# Side-chain replacements in a nanobody against a DUF7674 family protein

The target was a DUF7674 family protein from Enterobacterales, possibly a single domain of it.

Target sequence: MKNSTTNYIRVFTEKSEYIKNAVNICLEYWSPEEAPLILLFASIGKALANQFDELSDTERELLFQHVEDGMLSNDDDLATAVATGLVESIVNASNGNDELWRRIEKKLGSESQKHAIAWRNFGQ

Starting nanobody, numbered sequentially along the chain: QVQLVESGGGLVQPGGSLRLSCAASGITLSDYNAGWYRQAPGKQRELVARSYSDGSTDYADSVKGRFTISRDNDKSTVYLQMNSLKPEDTAVYYCNIYRIDWEVVKIISSWGQGTQVTVSS

Predicted complex (target, then binder):
Amino acid sequence: MKNSTTNYIRVFTEKSEYIKNAVNICLEYWSPEEAPLILLFASIGKALANQFDELSDTERELLFQHVEDGMLSNDDDLATAVATGLVESIVNASNGNDELWRRIEKKLGSESQKHAIAWRNFGQ
Amino acid sequence: QVQLVESGGGLVQPGGSLRLSCAASGITLSDYNAGWYRQAPGKQRELVARSYSDGSTDYADSVKGRFTISRDNDKSTVYLQMNSLKPEDTAVYYCNIYRIDWEVVKIISSWGQGTQVTVSS
């Protein structure tokens, strides 16, 4: 895992104990092997959606801005992992709960929102 | 320098018991999760049991009710009590310790060299 990707994930774990716990579970499930990057990002996205209402307004702003920063990364591998792992997981975890989706949609940055809406409309 | 030394393996008849020990040096064992793995000839290494730093445990289905993992953090030692041993338990048994390094978001782990357990008539 590249240092830039490591740093990106660490920021999430520093800002939310819920996300740190999700990352912990994923890393331990795959132990002693390295967890697949896409699944690690999926764990983060799922935690963001499932714990959305437990987050403060400040936490939501910081965490969802960090998602958008990943979508805009000059590291193409990181940006792809954020889009396909993290953002798509947020959408999948909100399926069947339109009220939650509407609240999440309001917090998504421009590039995150474009990808999430496209994914949601595609049939997931 | 982290070192893990397994002991307590040997030859035992079916239905017998053995107690494996794993002495861990160079670490504070209470900060680590610990596990026993085994590898039979021609097979992949597989998880047998885990002892998490929070006190919880986990077991492979094939050993539940027969094996018990435990630890003594003061002696820096992890144990595997193996009862009702079967020929299919024959393998090299490895001790593993790990923790998550949150600075780099990675598993940091160490392995012992293994101890042979042979269950044969």

All structures and binding effects described here were predicted by computation, and none was measured.

## CDR3 and the target's helices

The first trial combined Y98H and V105Y in the binder's CDR3 loop, and the pair was computed to be highly unfavorable. Tyr98 had rested against the target's Glu28, and Val105 against its Ile9 and Arg10. Afterward, the nanobody could not be placed reliably on the target. Tyrosine may have been too bulky for the valine's site, but neither replacement could be blamed alone. The starting design remained the current lead.

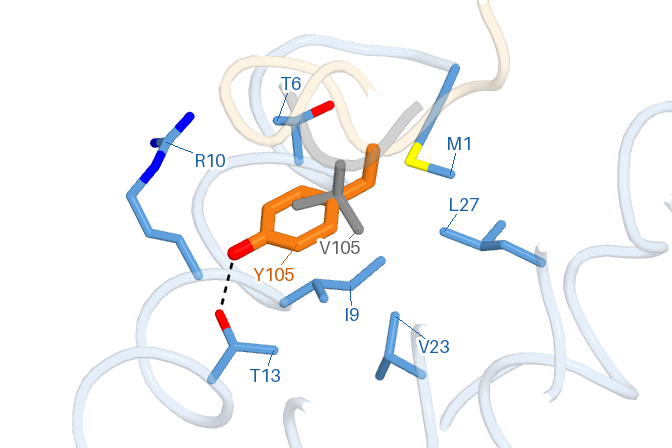
V105Y near the target's Ile9 and Arg10, with the old side chain in gray, the new one in orange and target residues in blue. Only one of the repeated predictions is pictured each time, with dashes for its possible hydrogen bonds; a bond that most other predictions lack is treated as absent in the text.

Trial 2 introduced I107R, which was far inferior to the current lead by the score. The binder's Ile107 had made a hydrophobic contact with the target's Leu27, whereas the arginine variant had no dependable docking position. A long, charged side chain probably suited that nonpolar neighbor poorly, and isoleucine was retained.

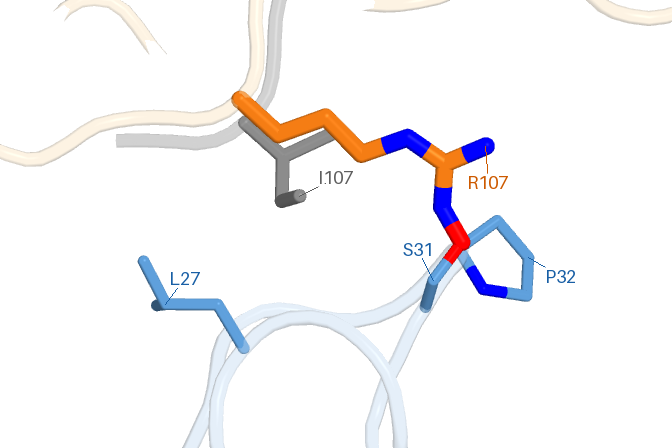
I107R with the target's Leu27, Ser31 and Pro32.

Trial 3 combined I107R with I100Y and V104Y, giving what was expected to be a much weaker binder than the current lead. The binder's Ile100 had lain against the target's Asn24 and Leu27, and Val104 against its Thr6. Again, no trustworthy complex emerged, and the variant was dropped. Because I107R had done the same alone, the result said little about either tyrosine.

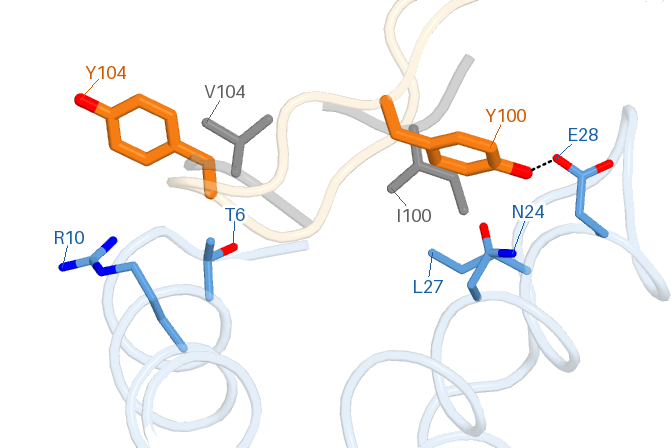
I100Y and V104Y with the target's Thr6, Arg10, Asn24, Leu27 and Glu28.

## The target loop from Ser31 to Glu34

In trial 4, K106R was computed to be favorable and became the current lead. The binder's Lys106 had leaned on the target's Met1. Arginine kept that contact and added a salt bridge to the target's Glu34, while the binder's Asn96 and Ile107 settled against Pro32. Both side chains are positive, so the gain probably came from arginine's longer reach and its broad guanidinium group, which pairs well with a carboxylate.

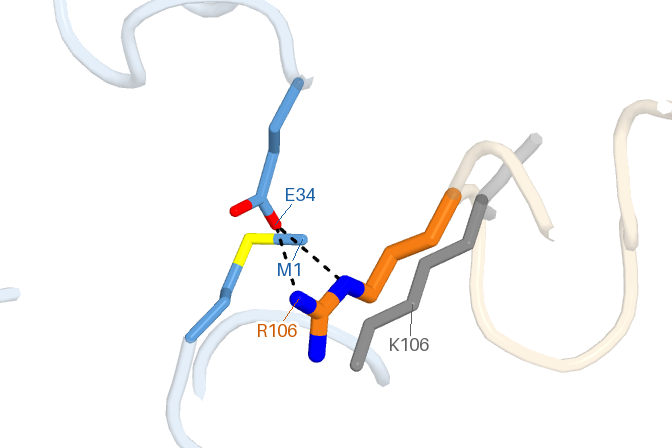
K106R with the target's Met1 and Glu34.

Trial 5 made the replacements Y98S, W102L and I107N, and the result was superior by the score. The binder's Tyr98 had hydrogen-bonded to the target's Glu28 and touched Ser31, whereas serine only grazed Ser31. Leu102 kept tryptophan's contacts with the target's Lys20 and Asn24 but gave up Thr13 and Val23. Asn107 lost isoleucine's contact with Leu27, stayed against Ser31 and Pro32, and formed hydrogen bonds to Ser31 and the Pro32 backbone.

Elsewhere, the binder's Arg50 lost a hydrogen bond to the Ser31 backbone, and Arg106 left Met1. An amide is well suited to a loop's exposed polar groups, so Asn107 may have outweighed these losses, although its share was not isolated. All three replacements were carried forward.

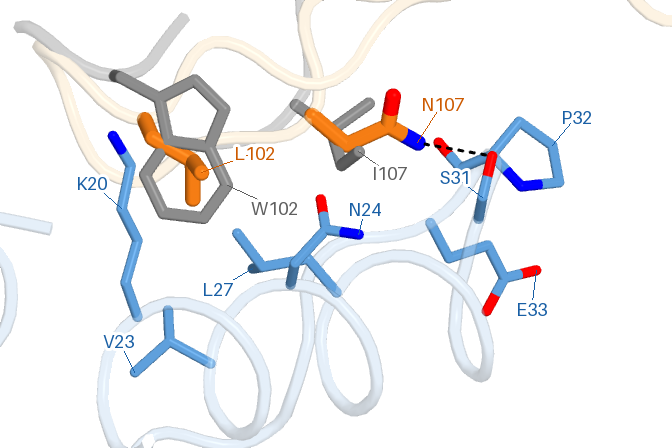
W102L and I107N with target residues including Lys20, Asn24, Ser31 and Pro32.

The replacement in trial 6, N96E, was computed to be strongly unfavorable and was discarded. Glutamate sat against the target's Pro32 as asparagine had, and the binder even gained hydrogen bonds from Asn33 to Glu28 and from Arg50 to Ser31. The contacts therefore did not explain the outcome. One possibility was the cost of bringing a negative charge toward an already acidic stretch of the target.

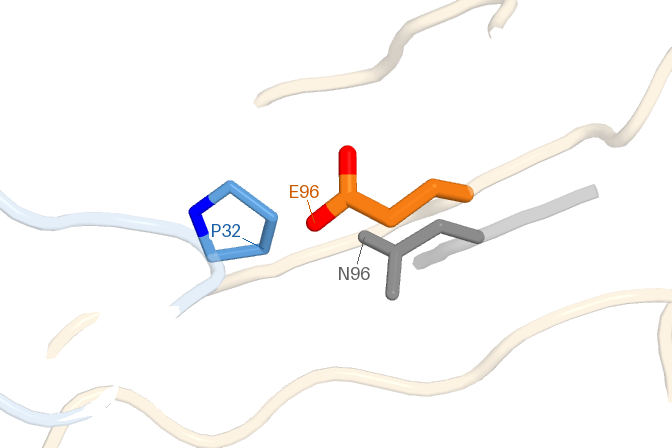
N96E beside the target's Pro32.

With S98L and N107E together, trial 7 was expected to bind far more weakly than the current lead. The binder's Ser98 had only brushed the target's Ser31, but Asn107 had hydrogen-bonded to both Ser31 and the Pro32 backbone. The variant yielded no credible bound arrangement and was set aside. Glutamate's side chain cannot donate a hydrogen bond to a backbone carbonyl and might be repelled by the target's Glu33 and Glu34, though the leucine could also have contributed.

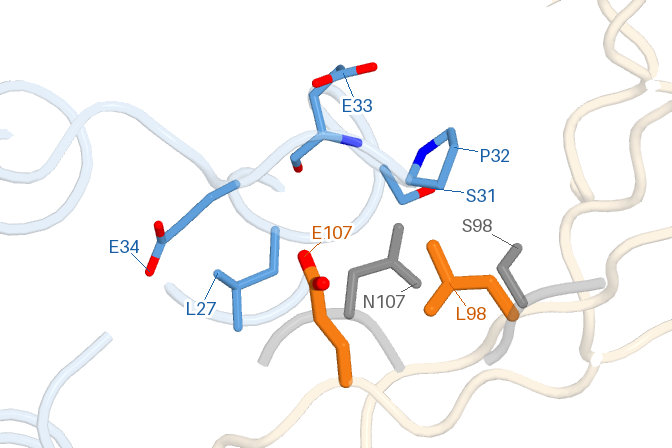
N107E and S98L with the target's Leu27 and Ser31 through Glu34.

Trial 8 tested N96R, which was inferior by the score. In place of asparagine's contact with the target's Pro32, arginine formed a salt bridge to Glu28 and a hydrogen bond to Ser31, and the nanobody shifted. The binder's Asn33 and Arg50 found new partners, but Tyr37 lost Pro32, Ile100 lost Glu28, and Asn107 lost its hydrogen bond to Ser31. The new bonds apparently did not repay that rearrangement. With longer side chains of either charge faring worse, the compact, neutral Asn96 stayed.

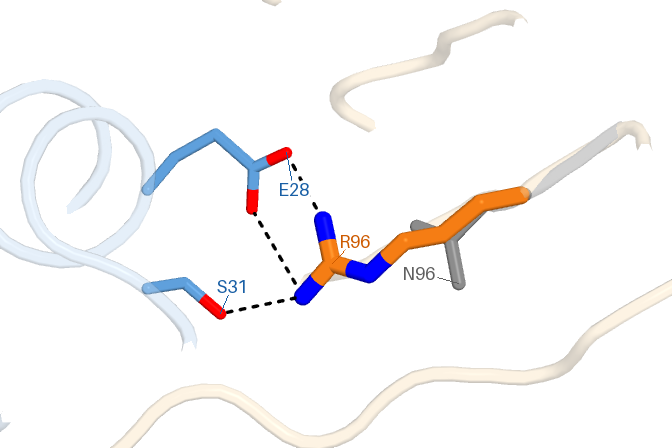
N96R with the target's Glu28 and Ser31, the old binder overlaid on the new pose.

## The tip of CDR3 and the target's N-terminal helix

E103W, in trial 9, left the score essentially unchanged. The binder's Glu103 had hydrogen-bonded through its backbone to the target's Arg10, with its charge close to the like-charged Glu14. Tryptophan preserved the backbone bond, removed that repulsion and lay against Arg10. These apparent benefits produced no net gain, for reasons the contacts did not reveal, and the current lead kept glutamate.

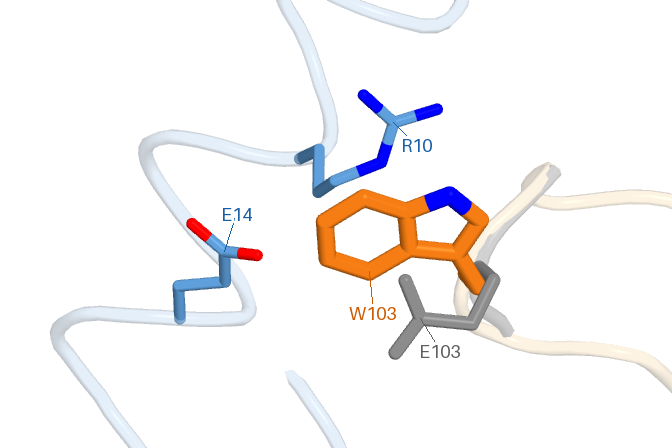
E103W with the target's Arg10 and Glu14.

Trial 10 paired V104L with V105I and was expected to give a stronger binder. Like the valine before it, the binder's Leu104 only skimmed the target's Met1 and Thr6. At position 105, valine had contacted the target's Thr6 and Ile9, whereas isoleucine lay against Met1, Ile9 and Arg10. The binder's Ser98 also gained a hydrogen bond to Ser31, while Glu103 lost its backbone bond to Arg10. A slightly larger aliphatic group may have filled the site beside Ile9 better, but the replacements were not tested separately. Both entered the current lead.

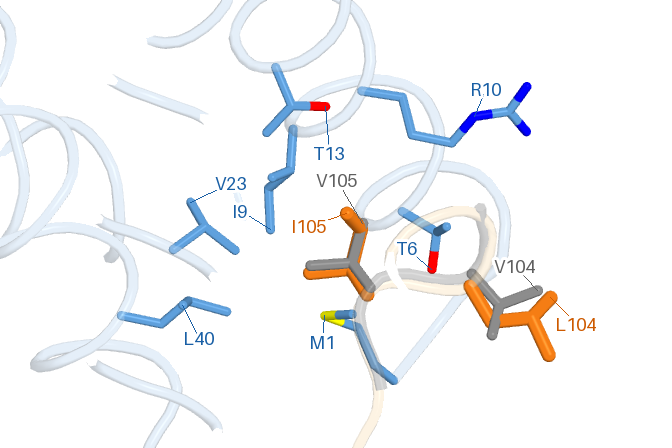
V105I and V104L with target residues including Met1, Thr6, Ile9 and Arg10.

## The flanks of CDR3 around the target's Pro32

In trial 11, N107E and S109Y were together computed to be very unfavorable. The binder's Asn107 had held the target's Ser31 and Pro32 and made a backbone hydrogen bond to Glu34, while Ser109 had bonded to the Pro32 backbone. With both replaced, the nanobody's placement became too uncertain to interpret. Added charge, added bulk or both may have disturbed this close polar network, and neither replacement was kept.

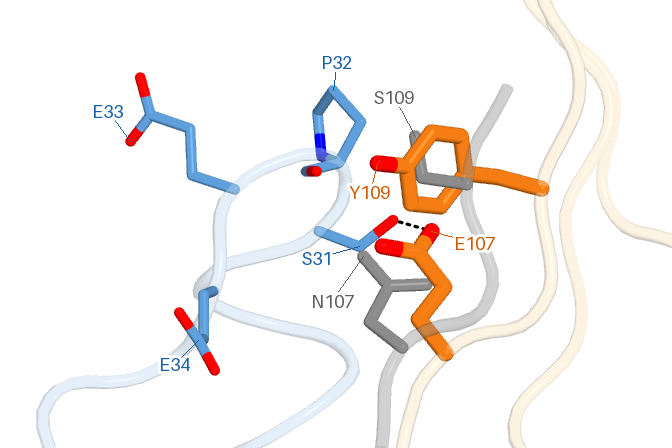
N107E and S109Y with the target's Ser31, Pro32, Glu33 and Glu34.

S98P made the design in trial 12 far inferior by the score. Proline still touched the target's Ser31 but could not reproduce serine's hydrogen bond. The binder also lost the salt bridge from Arg106 to Glu34 and the bond from Ser109 to the Pro32 backbone. New hydrogen bonds from Arg50 to the target's Tyr29 backbone and from the Glu103 backbone to Arg10 evidently did not compensate. Proline's rigid ring may have distorted the base of CDR3, and serine was retained.

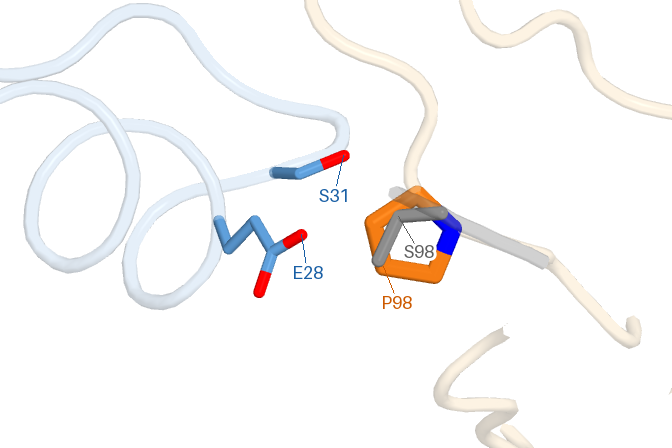
S98P with the target's Glu28 and Ser31, the old binder overlaid on the new pose.

Trial 13 introduced I100T, which was computed to be about neutral. The binder's Ile100 had contacted the target's Leu27 and Glu28, while the smaller threonine reached only Leu27. The binder's Ile105 gained Val23, and Asn107 traded its Ser31 hydrogen bond and its packing against Pro32 for contacts with Leu27. These exchanges seemed to balance, perhaps because threonine shares isoleucine's branched shape. The current lead was unchanged.

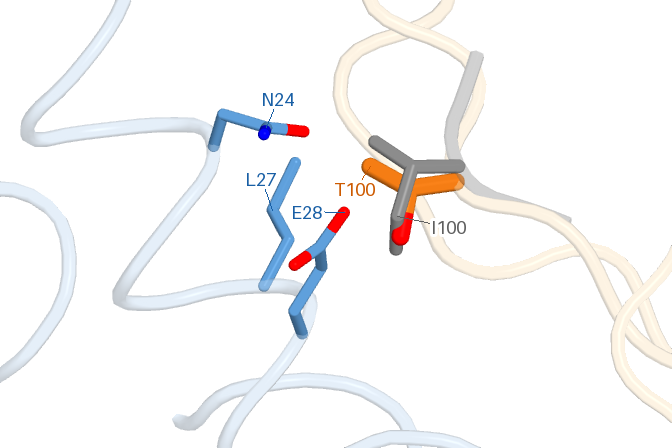
I100T with the target's Asn24, Leu27 and Glu28.

For R106G, in trial 14, the expectation was a weaker binder. Glycine removed the salt bridge to the target's Glu34 and left only glancing contact with that residue and Leu27. Arginine was kept, and the result supported the inference from K106R that reaching Glu34 with a positive charge mattered.

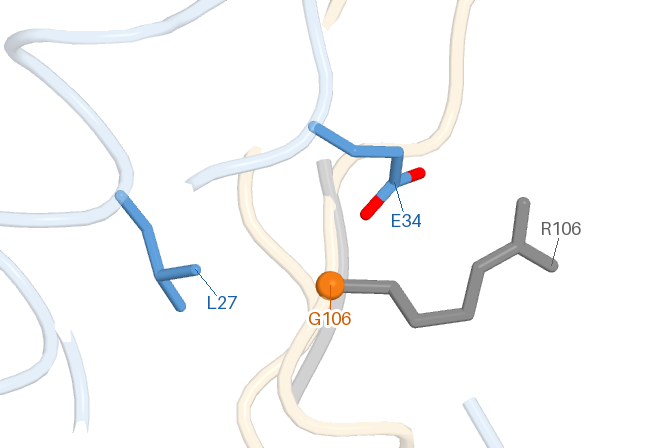
R106G with the target's Leu27 and Glu34.

Trial 15 examined S98L alone, and it was computed to be unfavorable. Leucine exchanged serine's hydrogen bond to the target's Ser31 for packing against Ser31 and Pro32. Although the binder's Asn33 gained a bond to Glu28, Asn96 lost Pro32, Arg106 lost its salt bridge, and Ser109 lost its bond to the Pro32 backbone. The larger, nonpolar side chain probably displaced the target loop from its other partners, so it was not adopted.

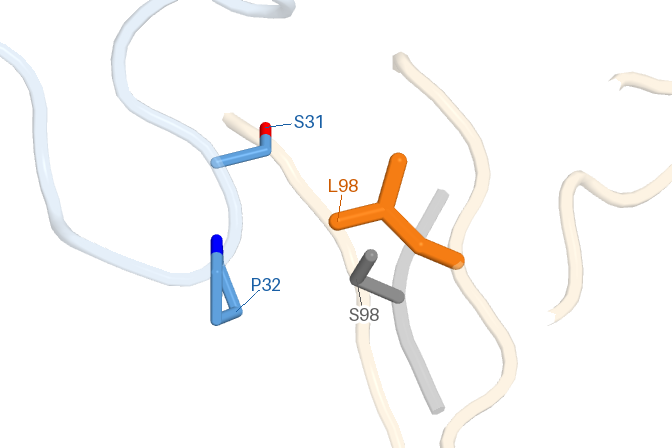
S98L with the target's Ser31 and Pro32.

The combination of R106L and S109A in trial 16 was markedly inferior by the score and was dropped. Leucine could not form a salt bridge with the target's Glu34 and scarcely reached Leu27. Alanine lacked the hydroxyl that had bonded to the Pro32 backbone and made only faint contact there. The binder's Glu103 regained its backbone bond to Arg10, but that apparently did little to offset the loss of polar anchors on the loop.

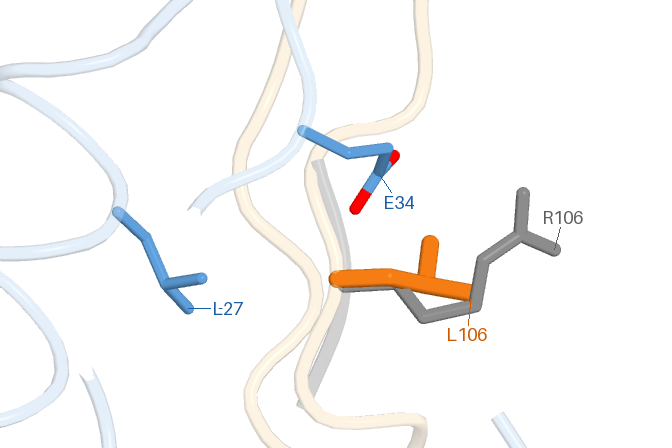
R106L with the target's Leu27 and Glu34.

Trial 17 joined S98G with E103R, producing what was expected to be a much weaker binder. Glycine lost the hydrogen bond to the target's Ser31 and barely met Pro32. The binder's Glu103 had formed a salt bridge with the target's Arg10, despite the nearby Glu14, whereas arginine made only a backbone hydrogen bond to Arg10.

The binder's Asn33 picked up Ser31 and Pro32, but Tyr37 moved from Pro32 to Glu33, Trp111 lost Pro32, and Leu102 lost Lys20. Greater flexibility at position 98 or charge reversal at 103 could have loosened the fit. Neither replacement was carried forward.

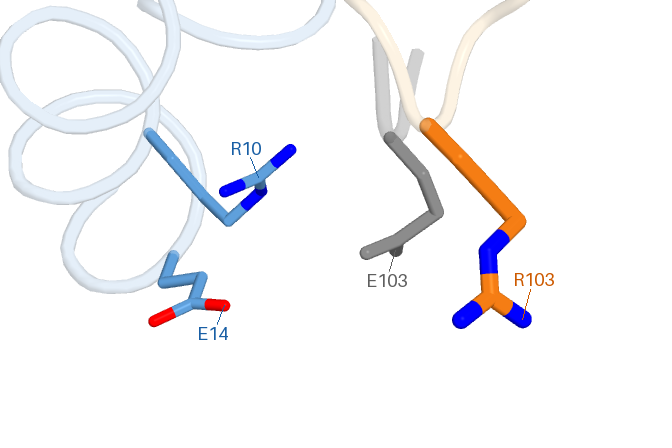
E103R with the target's Arg10 and Glu14.

In trial 18, S109L was computed to be highly unfavorable, and the current lead stood. Serine's hydrogen bond to the target's Pro32 backbone gave way to a marginal leucine contact. The binder's Tyr37 and Asn96 also lost Pro32, and Ser98 lost its bond to Ser31. This single replacement suggested that a small hydroxyl side chain at 109 helped seat the whole target loop.

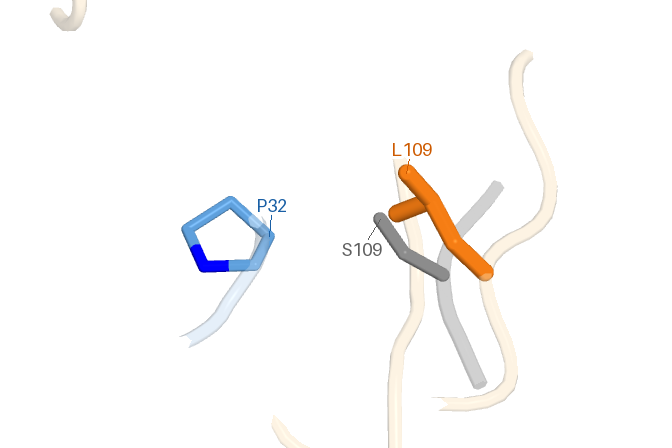
S109L beside the target's Pro32.

## The interface as a whole

The best design was the one from trial 10, carrying Y98S, W102L, V104L, V105I, K106R and I107N. It was far superior to the starting nanobody by the score, although its predicted interface was only moderately certain.

Final sequence: QVQLVESGGGLVQPGGSLRLSCAASGITLSDYNAGWYRQAPGKQRELVARSYSDGSTDYADSVKGRFTISRDNDKSTVYLQMNSLKPEDTAVYYCNISRIDLELIRNISSWGQGTQVTVSS

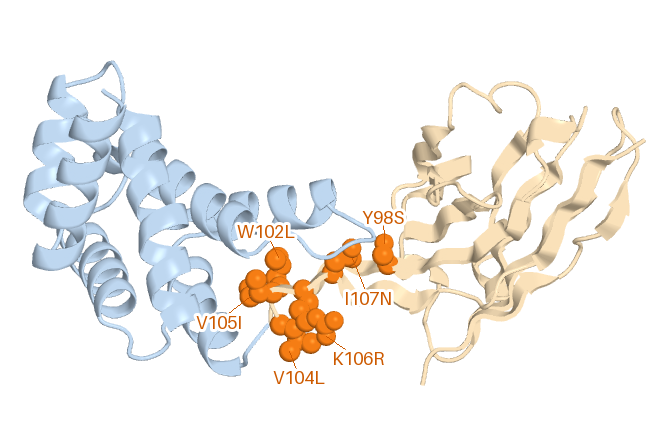
The final complex, with the target in pale blue, the binder in pale orange and side chains that differ from the start as orange spheres.

The predictions favored a binder that held the target's Ser31 to Glu34 loop with compact polar side chains. Ser98 bonded to the target's Ser31, Ser109 to the Pro32 backbone, and Asn107 to both. The binder's Asn96 and its framework residues Tyr37 and Trp111 surrounded Pro32, while Arg106 supplied a long, positive partner for Glu34.

Along the target's helices, the predictions favored moderately sized aliphatic residues: Ile105 against Met1, Ile9 and Arg10, Leu102 against Lys20 and Asn24, and Ile100 against Leu27 and Glu28. The support for Leu102 and Ile105 came only from combined replacements. Position 100 tolerated threonine, and position 103 accepted tryptophan in place of glutamate.

The predictions argued against long, charged side chains at binder positions 96 and 107, against leucine or proline at 98, and against removing the charge at 106 or the hydroxyl at 109. New contacts generally did not pay when they came at the expense of the network around the target's Pro32.